Q: The target is the sulfurtransferase TusE, with this sequence: MEFNGTEISTDAQGYLTHLQDWSEALAGEIARREGITLSEAHWQVIHFVRAFYLQYNTSPAVRMLVKAMAQAYGEEKGNSRYLFRLFPEGPAKQATKIAGLPKPVKCL

The starting minibinder is: SSPRYRRLLRYLRRSIKALLKEARRGGYEYVTDDDVQMLEEILFFVNDVEGDVDDGDLDLIEILVRYVDRVKRLAAQ

Here is the predicted structure of the unmutated complex.
């Protein structure tokens, strides 16, 4: 994808291939392409997902994201309704993509 | 919650389970990995909120129904 005159490498689904390319400015552009204008509530989730990745070396699946958000911020913010309103095309999917993190590994 | 929401949630659950079963077998040409992940996240939503939805959730549920209907059309191709 092109951002501020620079070509940013992504896979076919729009996930960054080089995690070090990420910035908060780039997150805004990724979100715009996903149809999302980032609010303070969105940023809380994005920073949470990035912190989760740094701690566990994996992006959280939706069940774990909901549970971890509930533990950190209470059930008002740690529930599927809240997260789907922020990320209507999939909370774990969209939050991970906007956070510039690897696509979640599918369980087989 | 109202009977309408309960019916829509049941529709979502049944439709998604059927779509995922066939998609995991590799049965759909135009259903992408992103679609599969979205379906999985919707299914989690349906199971997480069942019995605890209100009138404020209708907009979201209808958006999700429209998405699932679109995937069903892709699956029929």
């Amino acid at each position: 994808m092109e951002f501020n005159g620079t070509e940013i490498s992504t896979d076919a689904q729009g996930y960054l291939t080089h995690l070090q390319d990420w910035s908060e400015a780039l997150a805004g552009e990724i979100a715009r392409r996903e149809g999302i204008t980032l609010s303070e509530a969105h940023w809380q989730v994005i920073h949470f997902v990035r912190a989760f990745y740094l701690q566990y070396n994996t992006s959280p699946a939706v069940r774990m994201l909901v549970k971890a958000m509930a533990q950190a911020y209470g059930e008002e913010k740690g529930n599927s309704r809240y997260l789907f309103r922020l990320f209507p095309e999939g909370p774990a999917k969209q939050a991970t993509k906007i956070a510039g993190l690897p696509k979640p590994v599918k369980c087989l | 919650s109202s009977p309408r929401y309960r019916r829509l949630l049941r529709y979502l659950r049944r439709s998604i389970k059927a779509l995922l079963k066939e998609a995991r077998r590799g049965g759909y040409e135009y259903v992408t990995d992103d679609d599969v992940q979205m379906l999985e996240e919707i299914l989690f939503f349906v199971n997480d909120v069942e019995g605890d939805v209100d009138d404020g959730d209708l907009d979201l549920i209808e958006i999700l129904v429209r998405y699932v209907d679109r995937v069903k059309r892709l699956a029929a191709q």

A: All the complexes here are computed models, so each binding outcome is a prediction rather than a measurement.

Q: How does F44Q, in the binder's second helix, fare?

A: It ranks worse than the starting design, which remains the baseline. F44 lies against the target's V62, R63 and V66, whereas glutamine reaches only V62. Binder D48 also loses its hydrogen bond to the backbone of target S80. This largely nonpolar patch probably prefers a broad ring to a polar amide.

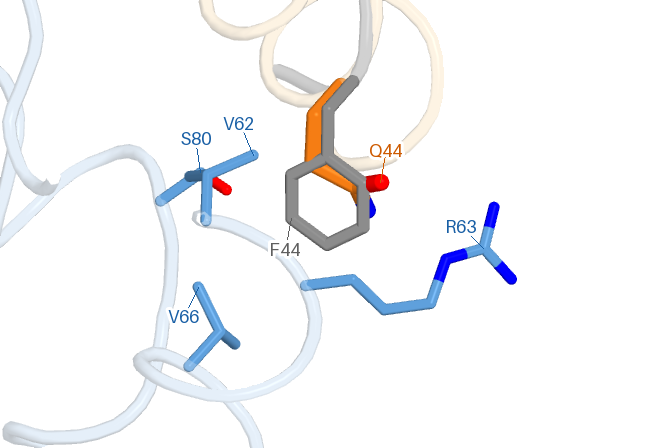
F44Q is shown with the old side chain in gray, the new one in orange, and target V62, R63, V66 and S80 in blue. The close-ups each come from a single predicted structure, whose polar contacts are dashed; the discussion ignores those that don't recur across predictions.

Q: What about D34Y, earlier in that helix?

A: This mutation is expected to reduce affinity. D34 rests against target Q13 and K93 and forms a salt bridge with K97. Tyrosine keeps only the Q13 contact, and the missing negative charge beside the lysines is the likely cost.

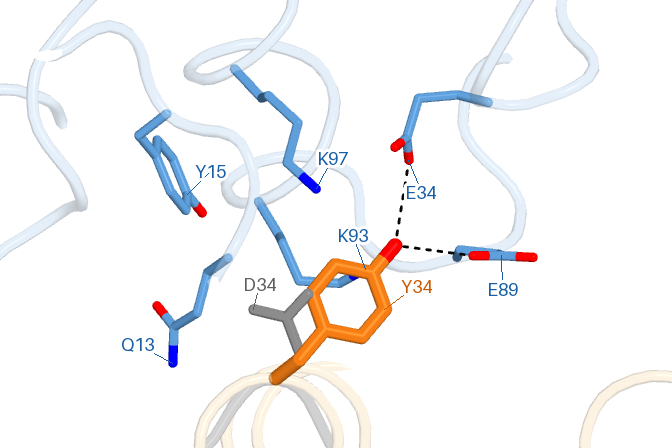
D34Y is shown with target Q13, Y15, K93 and K97.

Q: And D57W, in the third helix?

A: Predicted binding is reduced. D57 forms salt bridges with target R81 and R85, and tryptophan touches these arginines without balancing their charge. Binder D52 also loses its backbone hydrogen bond to target R81. A new salt bridge from binder D59 to target R85 apparently cannot compensate.

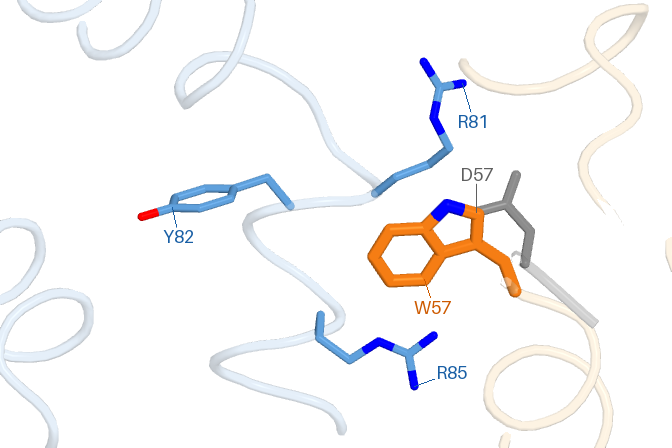
D57W appears beside target R81, Y82 and R85.

Q: What does E41Q do in the middle of the second helix?

A: It ranks far worse. The contacts alone do not explain this: like glutamate, glutamine sits against target V62, F84, G90 and A92 and hydrogen-bonds to the backbone of A92 and K93. Binder D59 even gains a salt bridge with target R85. Plausibly, a charged carboxylate accepts hydrogen bonds from that backbone much better than a neutral amide does.

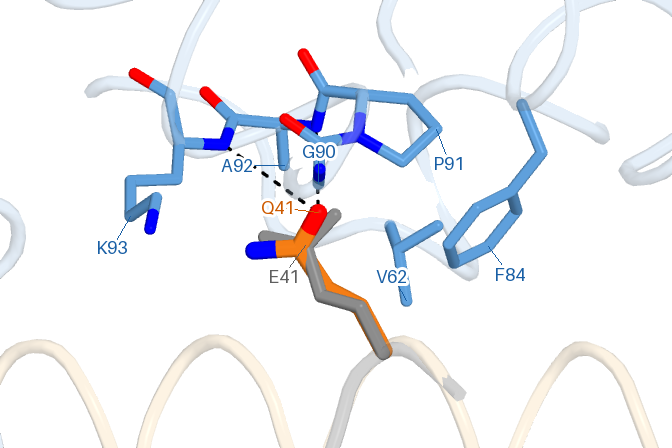
E41Q is drawn among target V62, F84, G90, A92 and K93.

Q: Back at binder position 34, how does D34W compare?

A: It is computed to be unfavorable. Tryptophan keeps the contacts with target Q13 and K93 and adds Y15, but gives up the salt bridge to K97. As with tyrosine, aromatic surface seems a poor trade for charge.

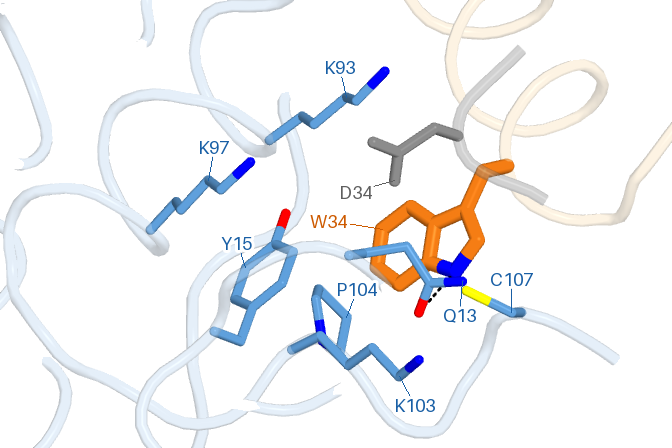
D34W is seen with target Q13, Y15, K93 and K97.

Q: What happens with F45V, in the second helix?

A: It is predicted to impair binding severely. The F45 ring spans target S80, R81 and F84, while valine no longer reaches R81. Binder D48 loses its hydrogen bond to the target's S80 backbone too. Being nonpolar appears insufficient here without the ring's size and flat face.

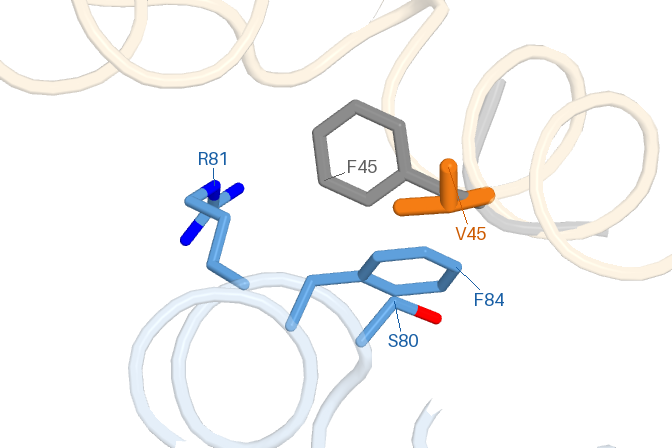
F45V is shown against target S80, R81 and F84.

Q: And D48N, a turn further along?

A: This variant ranks worse. D48 nestles against target S80 and hydrogen-bonds to its side chain and backbone, but asparagine only grazes it. Elsewhere, binder E40 meets target L108, and binder E50 replaces D52 in a backbone hydrogen bond to target R81. Since aspartate and asparagine are similar in shape, the charge probably secures the hold on the serine.

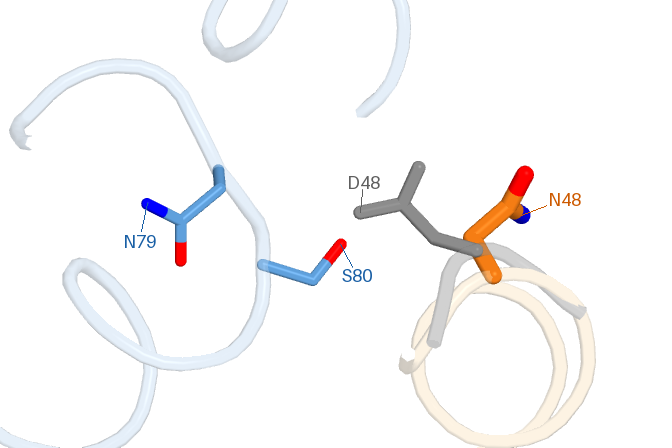
D48N appears with target N79 and S80.

Q: How does E41D, a shorter acid, fare?

A: Affinity is expected to be reduced. Aspartate still touches target V62 and F84, but loses the contacts with G90 and A92 and the hydrogen bonds to the A92 and K93 backbone. Together with E41Q, this suggests that the site needs both charge and reach.

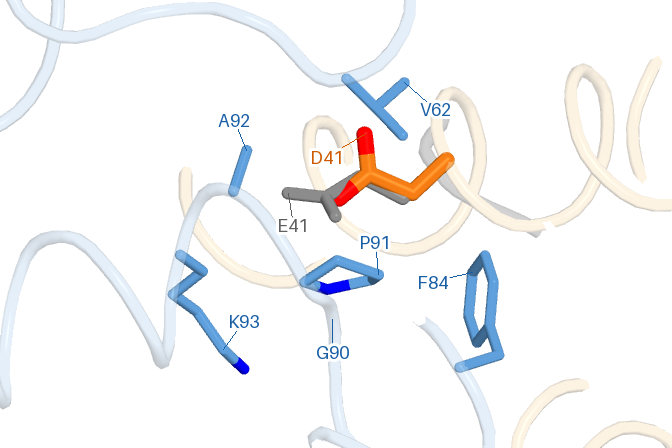
E41D is shown among target V62, F84, G90, A92 and K93.

Q: What about D33Q, early in the second helix?

A: Predicted binding is essentially unchanged, so the baseline stays. The salt bridge from D33 to target K106 disappears, and glutamine merely brushes target K103. That pairing with a loop lysine seems to contribute little.

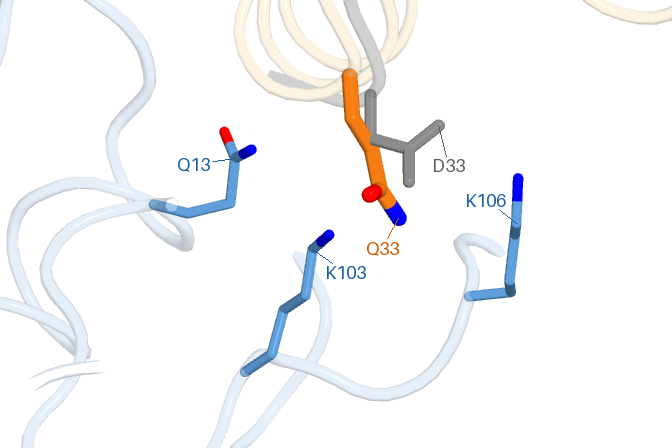
D33Q is drawn with target Q13, K103 and K106.

Q: What does F45Q do?

A: It ranks far worse. The ring that covers target S80, R81 and F84 is gone, and the binder cannot be placed reliably, so its new contacts are unknown. The outcome agrees with F45V in pointing to a need for a large nonpolar side chain.

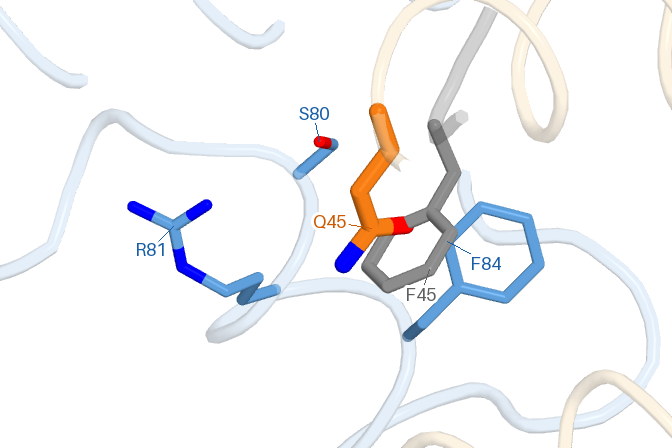
F45Q appears with target S80, R81 and F84.

Q: And V49S, late in the second helix?

A: It ranks about level with the baseline and is not kept. Valine only skims target S80 and R81, and serine makes no lasting contact, so there is probably little to lose. Binder D59 gains a salt bridge with target R85, without evident net benefit.

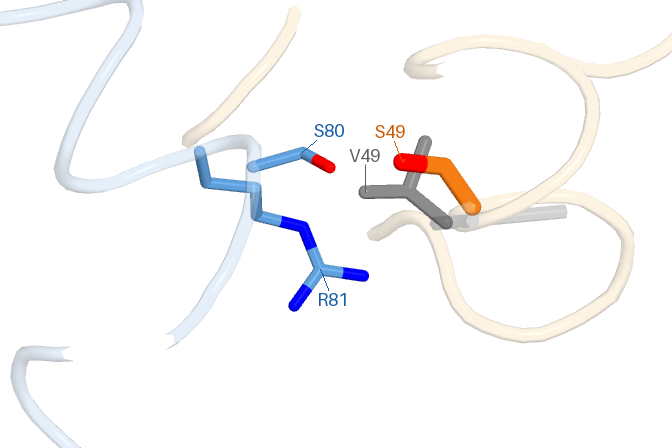
V49S is seen near target S80 and R81.

Q: How does G56I, in the third helix, compare?

A: It is predicted to impair binding. The G56 backbone hydrogen-bonds to target R85, whereas isoleucine loses that bond and makes only glancing contact with target R81. A bulky, branched side chain may prevent the close approach that glycine allows.

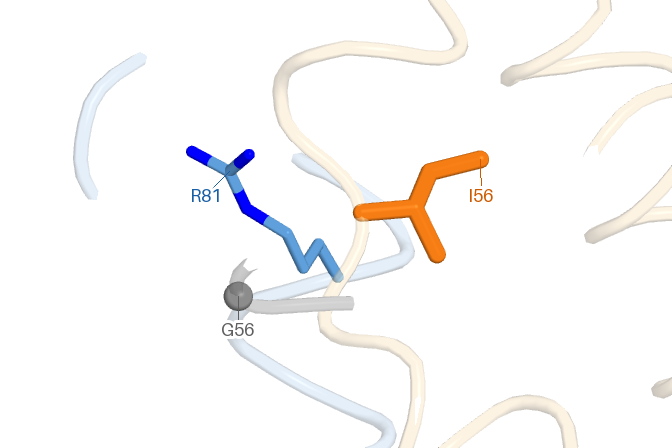
G56I is shown by target R81, with the old binder laid onto the new pose.

Q: What happens with D48V?

A: This mutation is computed to be strongly unfavorable. No dependable bound arrangement emerges, leaving the new contacts uncertain. Valine's side chain cannot make the hydrogen bonds that D48 offers target S80, which may be why it fares worse than asparagine.

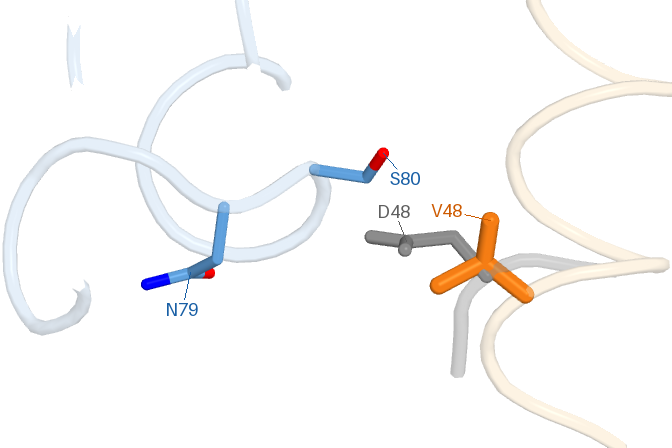
D48V is drawn with target N79 and S80.

Q: What about I42T, in the middle of the second helix?

A: It is expected to enhance affinity, and this variant becomes the baseline. Isoleucine presses against target F84, while the smaller threonine hardly meets it, and binder D48 loses its hydrogen bond to the target's S80 backbone. These losses do not explain the gain. Relief of crowding around target F84 is one possibility.

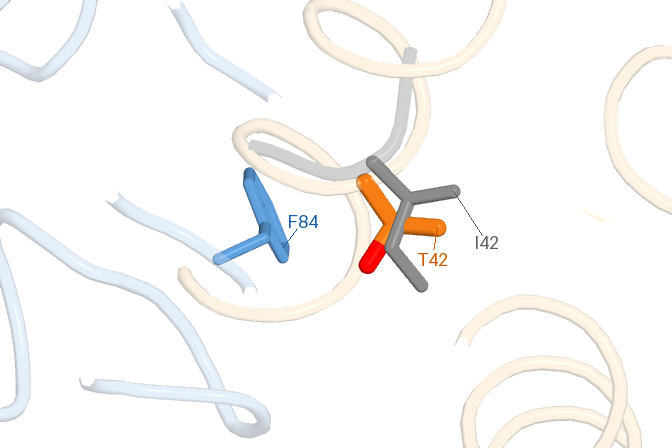
I42T appears beside target F84.

Q: On that baseline, how does L58I in the third helix fare?

A: Predicted binding is about the same, and the mutation is not carried forward. Neither leucine nor isoleucine stays in contact with the target, so this conservative swap presumably leaves the interface alone.

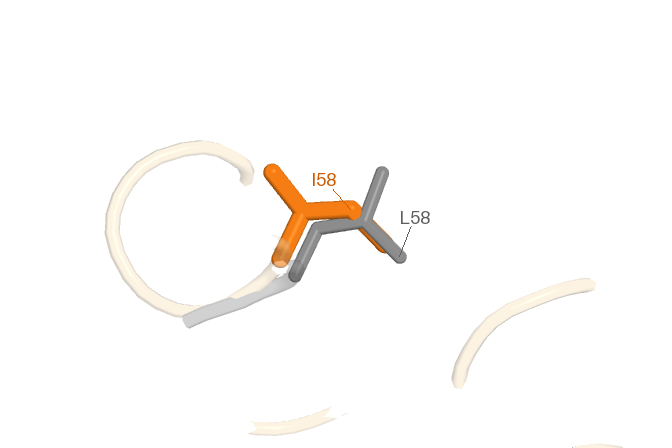
L58I is shown with no target residue close enough to be drawn.

Q: And D34T?

A: It ranks worse. In this baseline, D34 touches target Q13 and K93, hydrogen-bonds to Y15 and pairs with K97. Threonine retains only the K93 contact, and a salt bridge between binder D33 and target K103 also goes. Small and large neutral replacements alike lose the target K97 pairing, strengthening the case for charge at binder position 34.

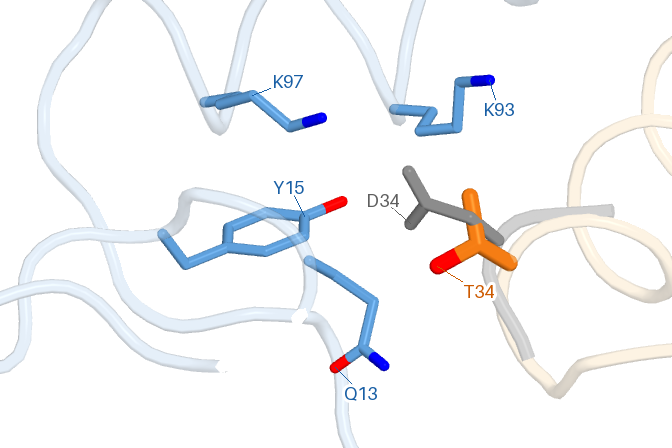
D34T is drawn among target Q13, Y15, K93 and K97.

Q: What does F44Y do?

A: It is computed to be roughly neutral, so the baseline keeps phenylalanine. Either ring lies across target V62, R63, V66 and S80. Set beside F44Q, this suggests that the aromatic surface matters and an added hydroxyl is tolerated.

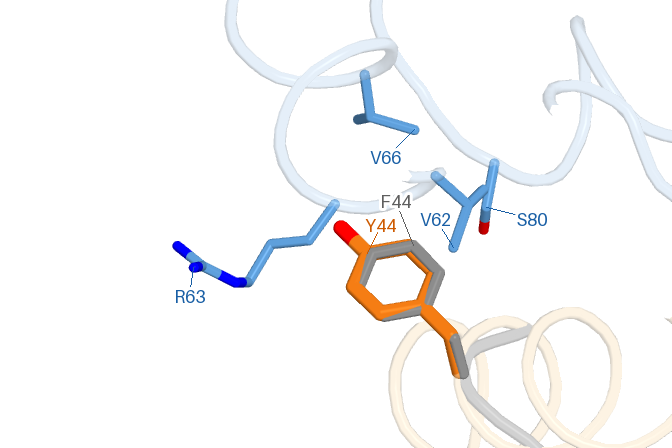
F44Y is seen against target V62, R63, V66 and S80.

Q: How does Y67N, further along the third helix, compare?

A: It is predicted to improve binding greatly, and joins I42T in the baseline. Tyrosine has no persistent target contact, whereas asparagine hydrogen-bonds to the backbone of target P88. Binder V49 now settles against target R81, and binder L60 against target R85. Meanwhile, binder E41, F44 and L64 lose contact with target P91, S80 and F84, respectively. The short amide probably suits the target loop better than the bulky ring, though the wider shift in contacts may contribute as well.

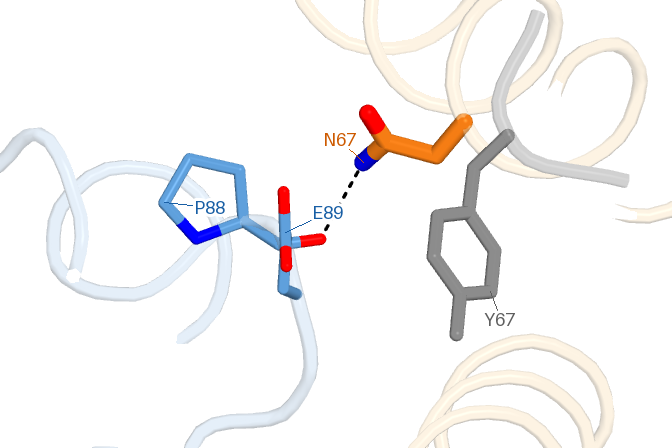
Y67N appears with target P88 and E89.

Q: Which design ranks best overall?

A: The variant carrying I42T and Y67N, which ranks far better than the start and has a confidently predicted interface. Its sequence is: SSPRYRRLLRYLRRSIKALLKEARRGGYEYVTDDDVQMLEETLFFVNDVEGDVDDGDLDLIEILVRNVDRVKRLAAQ

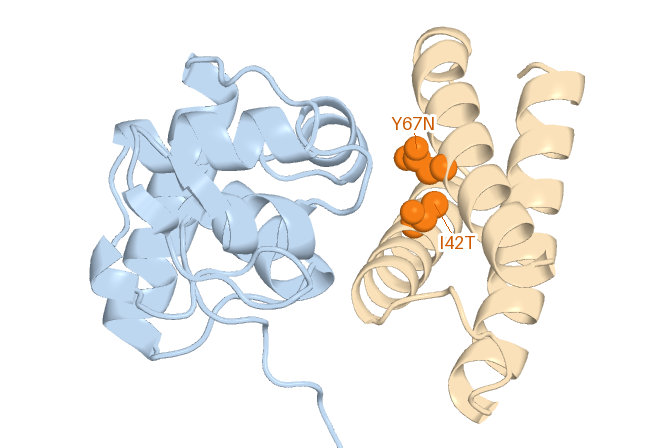
The whole final complex shows the target in pale blue and the binder in pale orange, with the side chains changed by I42T and Y67N as orange spheres.

Q: What does this target want from a binder?

A: The predictions favor an aromatic center with well-placed acids around it. On the binder's second helix, F45 covers target S80, R81 and F84, while phenylalanine or tyrosine at position 44 covers target V62, R63 and V66. Binder position 41 favors glutamate, apparently for the charge and length to engage the backbone of target A92 and K93. Aspartate is favored at binder position 34 for target K93 and K97, at 48 for target S80, and at 57 for target R81 and R85.

Compact residues are preferred nearby on the binder: threonine over isoleucine at 42, glycine over isoleucine at 56, and asparagine over tyrosine at 67, where it bonds to the target's P88 backbone. The final model also pairs binder D52, D59 and R70 with target R81, R85 and E89, respectively, though no variant mutates those binder positions. Binder positions 33, 49 and 58 tolerate the changes tried.

The predictions argue against neutralizing the binder's acids at 34, 41, 48 or 57, shortening E41, adding bulk at 56, or removing the rings at 44 and 45. The largest predicted losses in binding come at positions 41, 45 and 48.